# Editing an antibody Fv against a STAS/SEC14 domain protein

The binder covered a surface of helices, strands and adjoining loops on a STAS/SEC14 domain-containing protein from Pseudomonadales. A nonpolar helical patch lay there among acidic and basic side chains. All structures and binding outcomes below were computational predictions, and none was measured.

Target sequence: MIAQEGYIRVTATTDINRTIAAQMADETTRRLKAENLEAALIDVRSRRNVEFASQNYHFANADVPALSLRKTDRIAVLADPDDDSHDFIEIVMRNTGYNLRIFRDEEEALAWLKI

Starting Fv: VH: QVQLQQSGAELVRAGSSVKMSCKASGYTLNSAPMNWVKQRPGQGLEWIGYIVPKHEYTSYNEKFKGKTTLTVDRSSSTAYMQLRSLTSEDAAVYFCARNGSRTERGGGLGMASWGQGTTLTVSS VL: DIQMTQTTSSLSASLGDRVTISCRASQDVQRDLNWYQQKPDGTVKLLIYYAFRLHSGVPSRFSGSGSGTDYSLTISNLEHEDIATYFCQQRFGPPYTFGGGTKLEIK

This is the structural model for those sequences.
Amino acid sequence: MIAQEGYIRVTATTDINRTIAAQMADETTRRLKAENLEAALIDVRSRRNVEFASQNYHFANADVPALSLRKTDRIAVLADPDDDSHDFIEIVMRNTGYNLRIFRDEEEALAWLKI
Amino acid sequence: QVQLQQSGAELVRAGSSVKMSCKASGYTLNSAPMNWVKQRPGQGLEWIGYIVPKHEYTSYNEKFKGKTTLTVDRSSSTAYMQLRSLTSEDAAVYFCARNGSRTERGGGLGMASWGQGTTLTVSS
Amino acid sequence: DIQMTQTTSSLSASLGDRVTISCRASQDVQRDLNWYQQKPDGTVKLLIYYAFRLHSGVPSRFSGSGSGTDYSLTISNLEHEDIATYFCQQRFGPPYTFGGGTKLEIK
């Protein structure tokens, strides 16, 4: 396990709906700014996205743009290998212009964050 | 492995519409985007858009909004593309192509499975 | 839109050669860059995704490299089956544009 400076880690402690996603996005944005960093690992292993697609769309198109998250910041989402419940967030966030990608392997996520 | 079978060649009059299909075998259509790609004779590839079957979410290249409609019937594992108001510029081969499995590390980003293409000819 | 440029539209090489096909993006695509092979019969296959990852079933003589705006596909030990047109595609942001293609012939 590589715990490496140069990125922040935000870990989900519950399944994720729009409210939780917005809280995590706000925390991520605040910490990236406070620590002057451009990379974050969002660990959602053992947690599912339980939100309707329309609400995930609004998260990406309304909630996140209301924050100061830079579109160039690298956001790695670490999910379980067989969990596709988070996939739609990646789709809508990328279509909104955010640099977010899903990984199933922590070492690969961390390697991408160090680009 | 995923196989995509596209509908046969079409000869259609200018001004009309056509709907072509892309049937998946080896899996049920799921959250992986099904892309559509245009290739005019002797030309390169143009990304038209995709549909996410689970959510019926579409993303279009702006060039093709208004020209195309992407739909899906998950019960038959079939994706569809409709082209409207056909002109000679629409004569091309059209491919469907599905993004790769999320079980590969970082692998869901490539269009891993391609159909054989549907040739569209437009007559005046 | 992100423009993808393959300046070499065609090239010829001999069996057993090593060739490199270049692709340049109009902006940094952060390795979100794929390579596809289109055979003369029109069939298309994914070769490389994420700039350097070999897709399942692709021979190891294919490799990808690059970062930022400059990317390359390398084919070592050319075989007859490598006669094809090779396209890069960026998937960093929509629309997910392709390069113009590089046609490879074996003399």

Binder residues are marked HC (heavy chain) or LC (light chain) and numbered sequentially along each chain; unmarked residues belong to the target. Each round was built on, and compared with, the working design, the best found up to that point.

## Round 1: HC R105K

HC R105K, in CDR-H3, left the modelled interface essentially unchanged and was not kept. Lysine packed against target Glu108 as arginine had, suggesting that either long, basic side chain could serve here. New contacts elsewhere, HC Arg102 with Ile102 and LC Arg31 with Ile115, brought no net benefit.

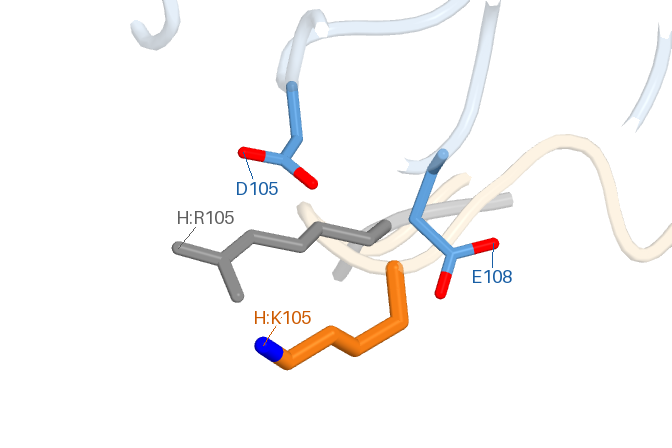
HC R105K near target Asp105 and Glu108, with the old side chain gray, the new one orange and target residues blue. In every panel, a dashed line is a polar contact in that particular model; the discussion ignores those that don't recur across predictions.

## Round 2: LC Q30P

With LC Q30P in CDR-L1, the design scored about level with the working design, which stayed in place. Glutamine had hydrogen-bonded to target Asn99, whereas proline only grazed Asn99 and Trp112. LC Arg31 reached Ile115, and HC Arg102 lost its salt bridges to Asp87 and Glu90. The glutamine's hydrogen bond appeared dispensable.

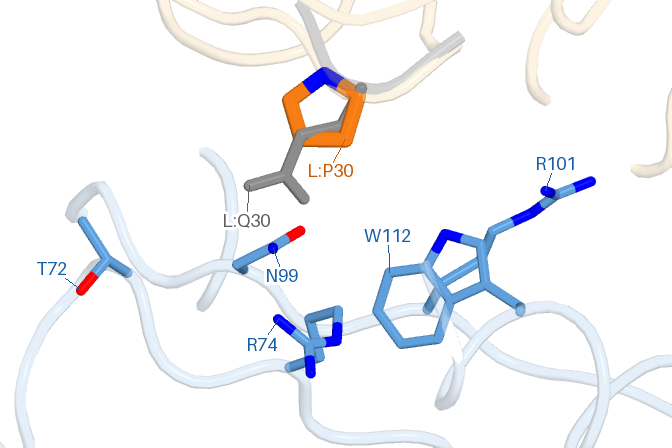
LC Q30P with target Arg74, Asn99 and Trp112.

## Round 3: LC Q30Y

LC Q30Y produced a predicted gain and entered the working design. In place of the hydrogen bond to Asn99, tyrosine packed against target Arg74, Asn99 and Trp112 and made a hydrogen bond involving backbone with Trp112. Its broad ring probably filled a space that neither glutamine nor proline could span. Elsewhere, LC Arg31 met Ile115, while HC Arg102 stopped packing against Arg104.

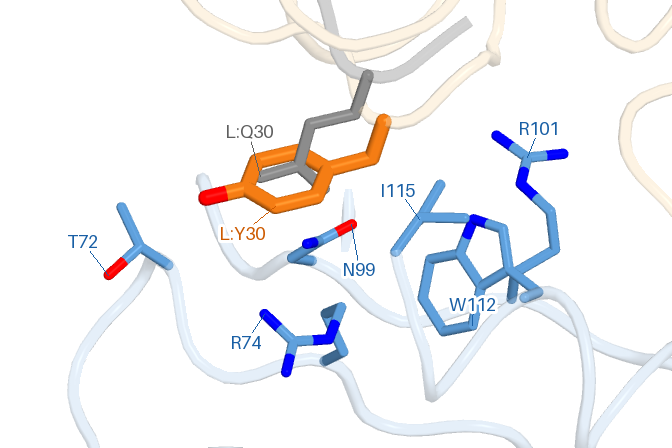
LC Q30Y among target Arg74, Asn99, Trp112 and Ile115.

## Round 4: HC S59N + HC R105K

The modelled interface deteriorated sharply with HC S59N + HC R105K, and the pair was dropped. In CDR-H2, asparagine preserved serine's hydrogen bond to target Asn95 and added packing, but LC Tyr96 lost its own bond to Asn95. HC Arg105 had by now formed a salt bridge with Glu108, which lysine scarcely reached. Crowding around Asn95, the missing charge pair, or both may have been responsible.

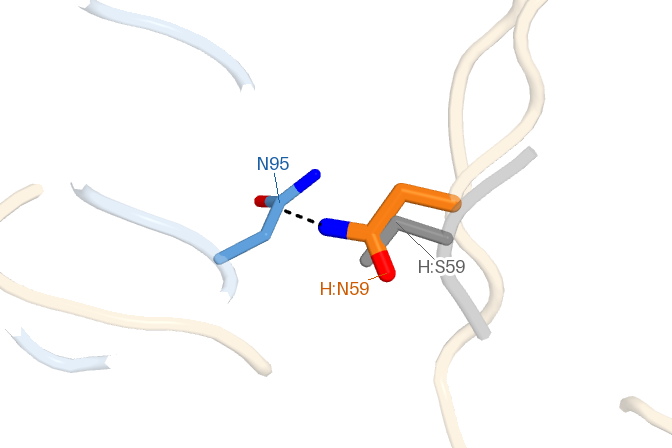
HC S59N beside target Asn95.

## Round 5: HC Y57F + LC D32V

HC Y57F + LC D32V scored far below the working design and was discarded. No reliable binding arrangement was predicted, so only the former contacts could be read. HC Tyr57, in CDR-H2, had lain against target Tyr57, Phe88, Ile91, Val92 and Asn95, hydrogen-bonding to the last. LC Asp32, in CDR-L1, had formed salt bridges with Arg94 and Arg101. The edits removed a hydroxyl and a charge together, and their effects could not be separated.

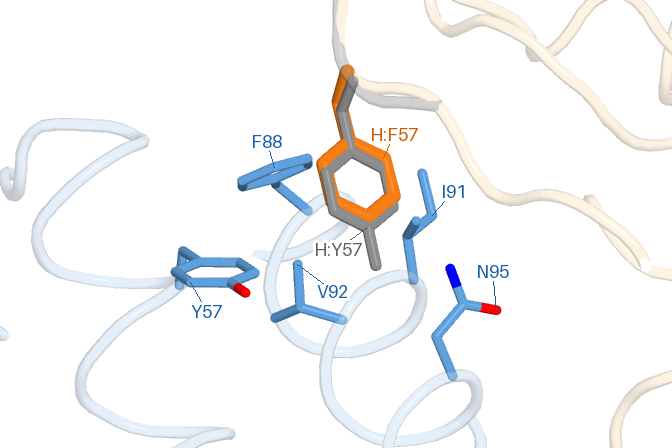
HC Y57F, overlaid on the earlier design's pose, with target Tyr57, Phe88, Ile91, Val92 and Asn95.

## Round 6: HC Y57E

On its own, HC Y57E caused a large predicted loss and was rejected. The model could not place the binder with confidence. Glutamate offered a charge where an aromatic ring had covered Phe88, Ile91 and Val92, and such a nonpolar patch would be expected to accommodate a carboxylate poorly.

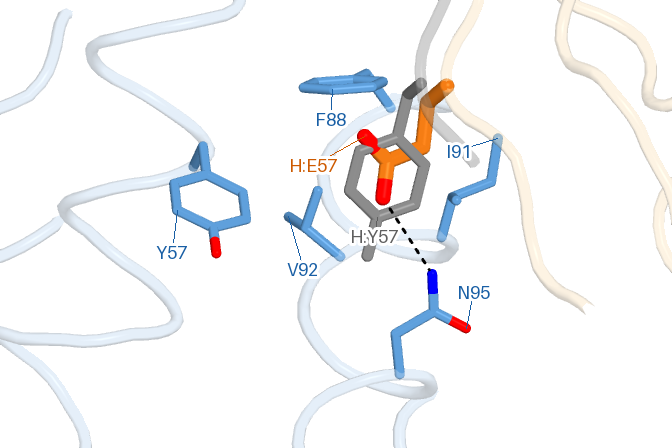
HC Y57E with target Tyr57, Phe88, Ile91, Val92 and Asn95.

## Round 7: HC Y50P + HC T103S

After HC Y50P + HC T103S, the modelled interface deteriorated, and neither edit was retained. HC Tyr50, in CDR-H2, had packed against target Ile91 and hydrogen-bonded to Asn95; proline merely brushed Asn95. HC residue 103, in CDR-H3, stayed peripheral as serine. The hydrogen bonds from HC Ser59 to Asn95 and LC Phe92 to Arg94 also disappeared, as did LC Tyr30 packing on Asn99. Removing the tyrosine seemed the likelier cause, although it was not tested alone.

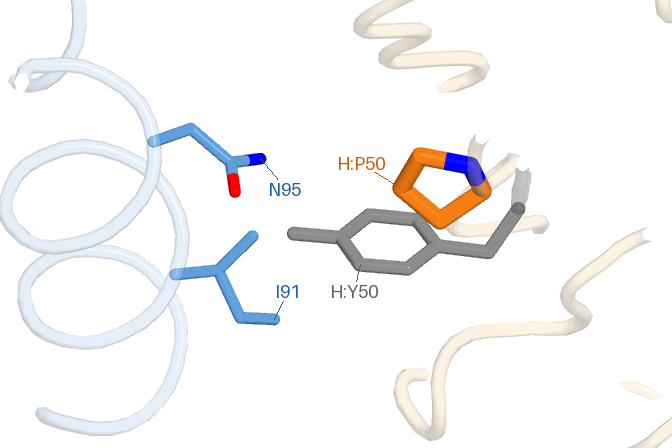
HC Y50P near target Ile91 and Asn95.

## Round 8: HC T103D + LC P94L

HC T103D + LC P94L scored above the working design, and both edits were carried forward. Aspartate, like threonine, made only slight contact with target Arg104, and leucine in CDR-L3 packed against Asn95 as proline had. The larger changes were nearby: HC Arg102 packed against Ile102 and Arg104, and HC Arg105 formed a backbone-to-backbone hydrogen bond with Arg104. Closer seating of CDR-H3 may have outweighed the hydrogen bonds lost from HC Tyr50 and LC Tyr96 to Asn95 and from LC Phe92 to Arg94.

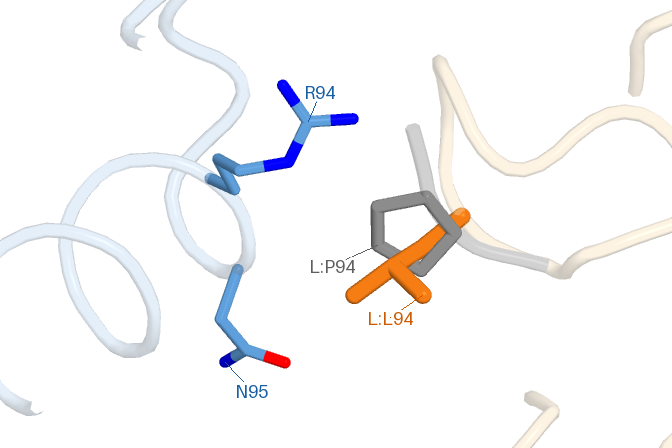
LC P94L near target Arg94 and Asn95.

## Round 9: HC P33D + HC Y57I

A large predicted loss followed HC P33D + HC Y57I, which was set aside. The complex had no dependable pose. HC Pro33, in CDR-H1, had rested on target Ile91, as had HC Tyr57. Aspartate brought charge to this nonpolar spot, while isoleucine lacked tyrosine's reach and hydroxyl; either could have disrupted the fit.

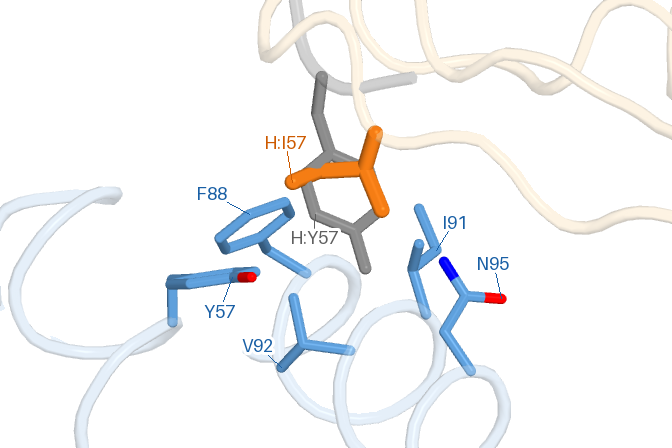
HC Y57I with target Tyr57, Phe88, Ile91, Val92 and Asn95.

## Round 10: LC D32S

LC D32S scored far below the working design and was not adopted. Serine hydrogen-bonded to target Arg101 but could not replace aspartate's salt bridges to Arg94 and Arg101. LC Tyr30 also lost its hydrogen bond to Trp112, although LC Phe92 regained one to Arg94. This single edit suggested that the neighboring arginines called for a negative charge, with polarity alone insufficient.

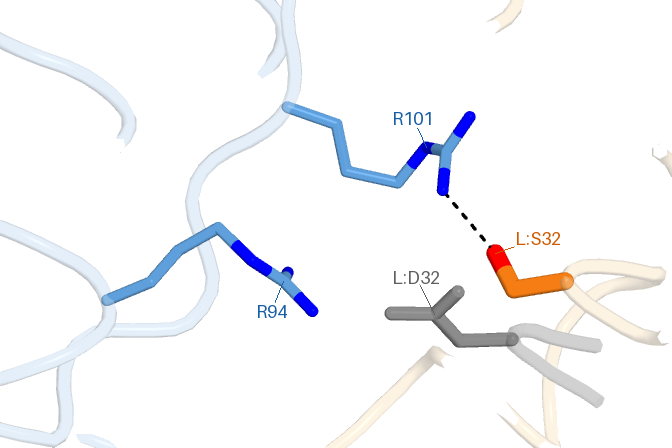
LC D32S with target Arg94 and Arg101.

## Round 11: HC R102E + LC R91Q

With HC R102E + LC R91Q, the modelled interface deteriorated severely, so the working design stood. The binder's position became uncertain. HC Arg102, in CDR-H3, had formed salt bridges with target Asp87 and Glu90 and contacted Ile102 and Arg104; glutamate would be expected to repel that acidic pair. LC Arg91, in CDR-L3, had made a backbone-mediated hydrogen bond with Arg94. The charge reversal was a plausible but unisolated cause.

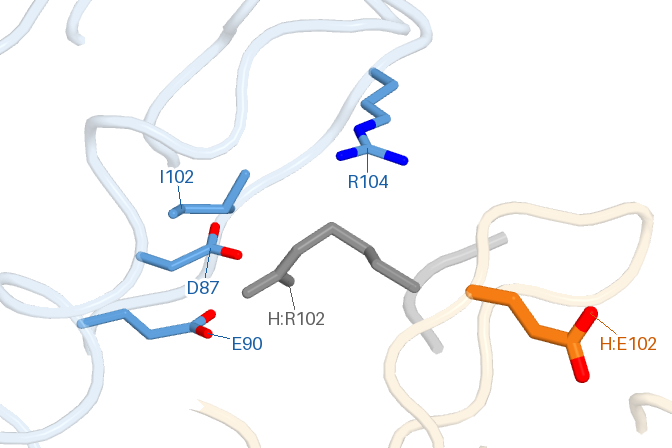
HC R102E, overlaid on the earlier design's pose, with target Asp87, Glu90, Ile102 and Arg104.

## Round 12: HC Y57A + HC R102N

HC Y57A + HC R102N gave a large predicted loss and went no further. No trustworthy docking emerged. Alanine removed the ring that had covered the helical patch, and the short, neutral asparagine could not form arginine's salt bridges to Asp87 and Glu90. The share due to each remained unknown.

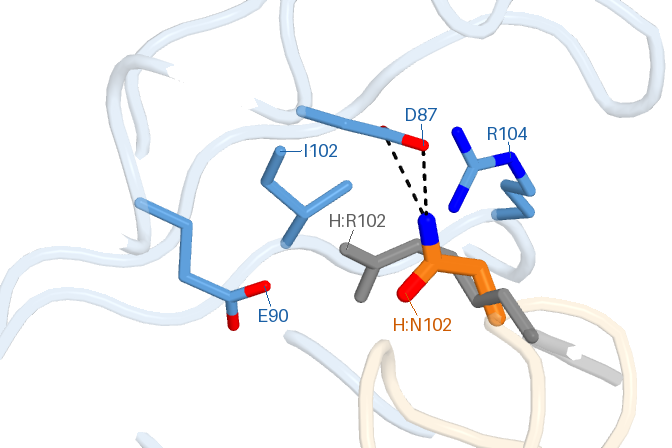
HC R102N with target Asp87, Glu90, Ile102 and Arg104.

## Round 13: HC D103E + HC R105K

The CDR-H3 pair HC D103E + HC R105K scored below the working design and was left out. Glutamate remained at the fringe of target Arg104. Lysine packed against Asp105, giving up arginine's contact with Glu108 and the backbone-to-backbone bond with Arg104. HC Arg102 also lost its Ile102 packing and its hydrogen bond to Arg104. Although both edits preserved charge, together they apparently unsettled the loop.

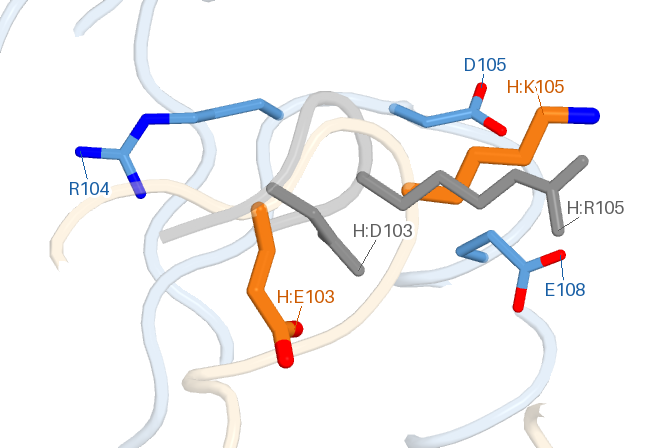
HC R105K + HC D103E near target Arg104, Asp105 and Glu108.

## Round 14: HC R105V + LC D32I

HC R105V + LC D32I made the modelled interface deteriorate greatly and was rejected. The prediction did not settle on a credible complex. Valine lacked arginine's reach toward target Glu108, and isoleucine could not pair with Arg94 and Arg101. The result agreed with round 10 on the value of LC Asp32, but said little about HC Val105 alone.

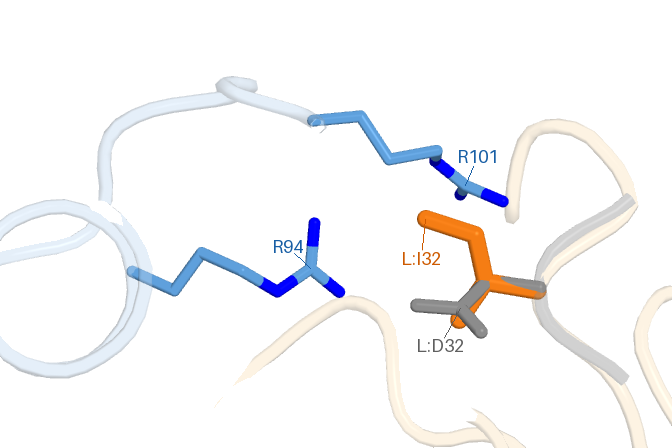
LC D32I, overlaid on the earlier design's pose, with target Arg94 and Arg101.

## Round 15: HC Y50W + LC R31S

For HC Y50W + LC R31S, the predicted loss was large, and neither edit was kept. New contacts could not be assigned reliably. HC Tyr50 had packed against target Ile91, and LC Arg31, in CDR-L1, against Ile115. Tryptophan may have been too bulky beside the helix, or serine too short to reach Ile115.

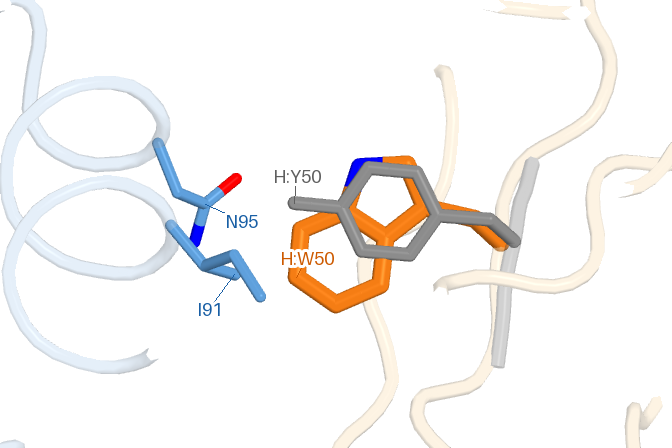
HC Y50W near target Ile91 and Asn95.

## Round 16: HC E104R + LC L94V

The modelled interface improved with HC E104R + LC L94V, and both joined the working design. HC residue 104, in CDR-H3, only skimmed target Arg104 before and after the charge reversal. Valine touched Asn95 more lightly than leucine had. These contacts did not explain the gain.

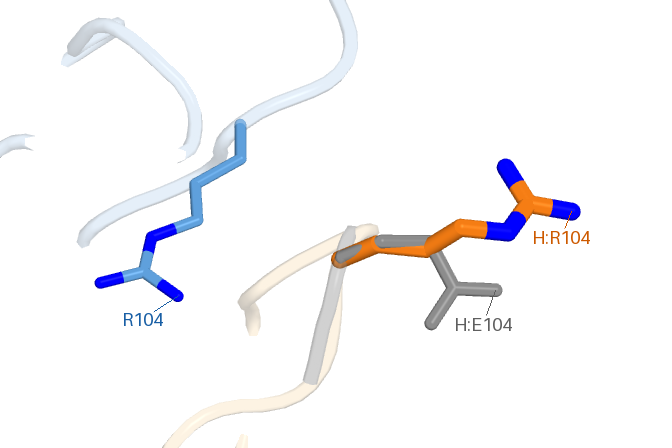
HC E104R near target Arg104.

## Round 17: LC R91D + LC F92I

LC R91D + LC F92I, both in CDR-L3, yielded a predicted gain and were retained. Aspartate kept the backbone-mediated hydrogen bond with target Arg94 while removing a positive charge that had sat close to it. Isoleucine gave up phenylalanine's packing on Asn99 and just grazed Arg94 and Asn99. HC Tyr50 recovered its hydrogen bond to Asn95, and HC Gly107 gained a backbone-mediated one with Arg101. Relief of charge repulsion was a reasonable explanation, though neither edit was tested alone.

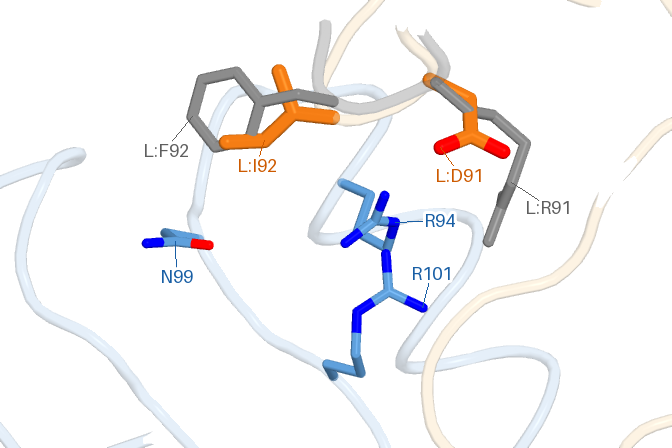
LC R91D + LC F92I with target Arg94, Asn99 and Arg101.

## The resulting design

The design from round 17 was the best overall. It scored far above the starting Fv, with a confidently predicted interface, and carried HC T103D + HC E104R + LC Q30Y + LC R91D + LC F92I + LC P94V.

Final Fv: VH: QVQLQQSGAELVRAGSSVKMSCKASGYTLNSAPMNWVKQRPGQGLEWIGYIVPKHEYTSYNEKFKGKTTLTVDRSSSTAYMQLRSLTSEDAAVYFCARNGSRDRRGGGLGMASWGQGTTLTVSS VL: DIQMTQTTSSLSASLGDRVTISCRASQDVYRDLNWYQQKPDGTVKLLIYYAFRLHSGVPSRFSGSGSGTDYSLTISNLEHEDIATYFCQQDIGVPYTFGGGTKLEIK

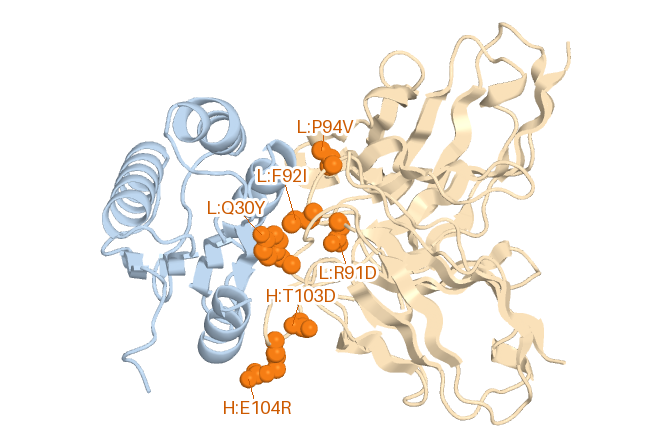
The whole final complex, with the target pale blue, the binder pale orange and side chains that differ from the start as orange spheres.

## What the predictions favored for this target

The predictions favored aromatic and nonpolar cover over the helical patch at target Phe88, Ile91 and Val92. HC Tyr57 was central, supported by HC Pro33, Tyr50, Val52 and His55, while the hydroxyls of HC Tyr50, Tyr57 and Ser59 bonded to Asn95. A further aromatic residue, LC Tyr30, suited the site by Arg74 and Trp112 and gave the only gain traceable to a single edit.

Around these patches, the models favored complementary charge: acidic LC Asp32 against Arg94 and Arg101, basic HC Arg102 against Asp87 and Glu90, and LC Arg53 against Glu108. The best design also had aspartate in place of arginine at LC 91, beside Arg94, and held the CDR-H3 backbone against target residues 101 to 104.

The clearest changes to avoid were an acidic residue at HC 57 and loss of the charge at LC 32. Replacing HC Tyr50 or HC Arg102 also accompanied predicted losses, though only in paired edits. Lysine at HC 105 was tolerated alone in the starting design, but both later pairs containing it scored below the working design, making arginine the safer choice.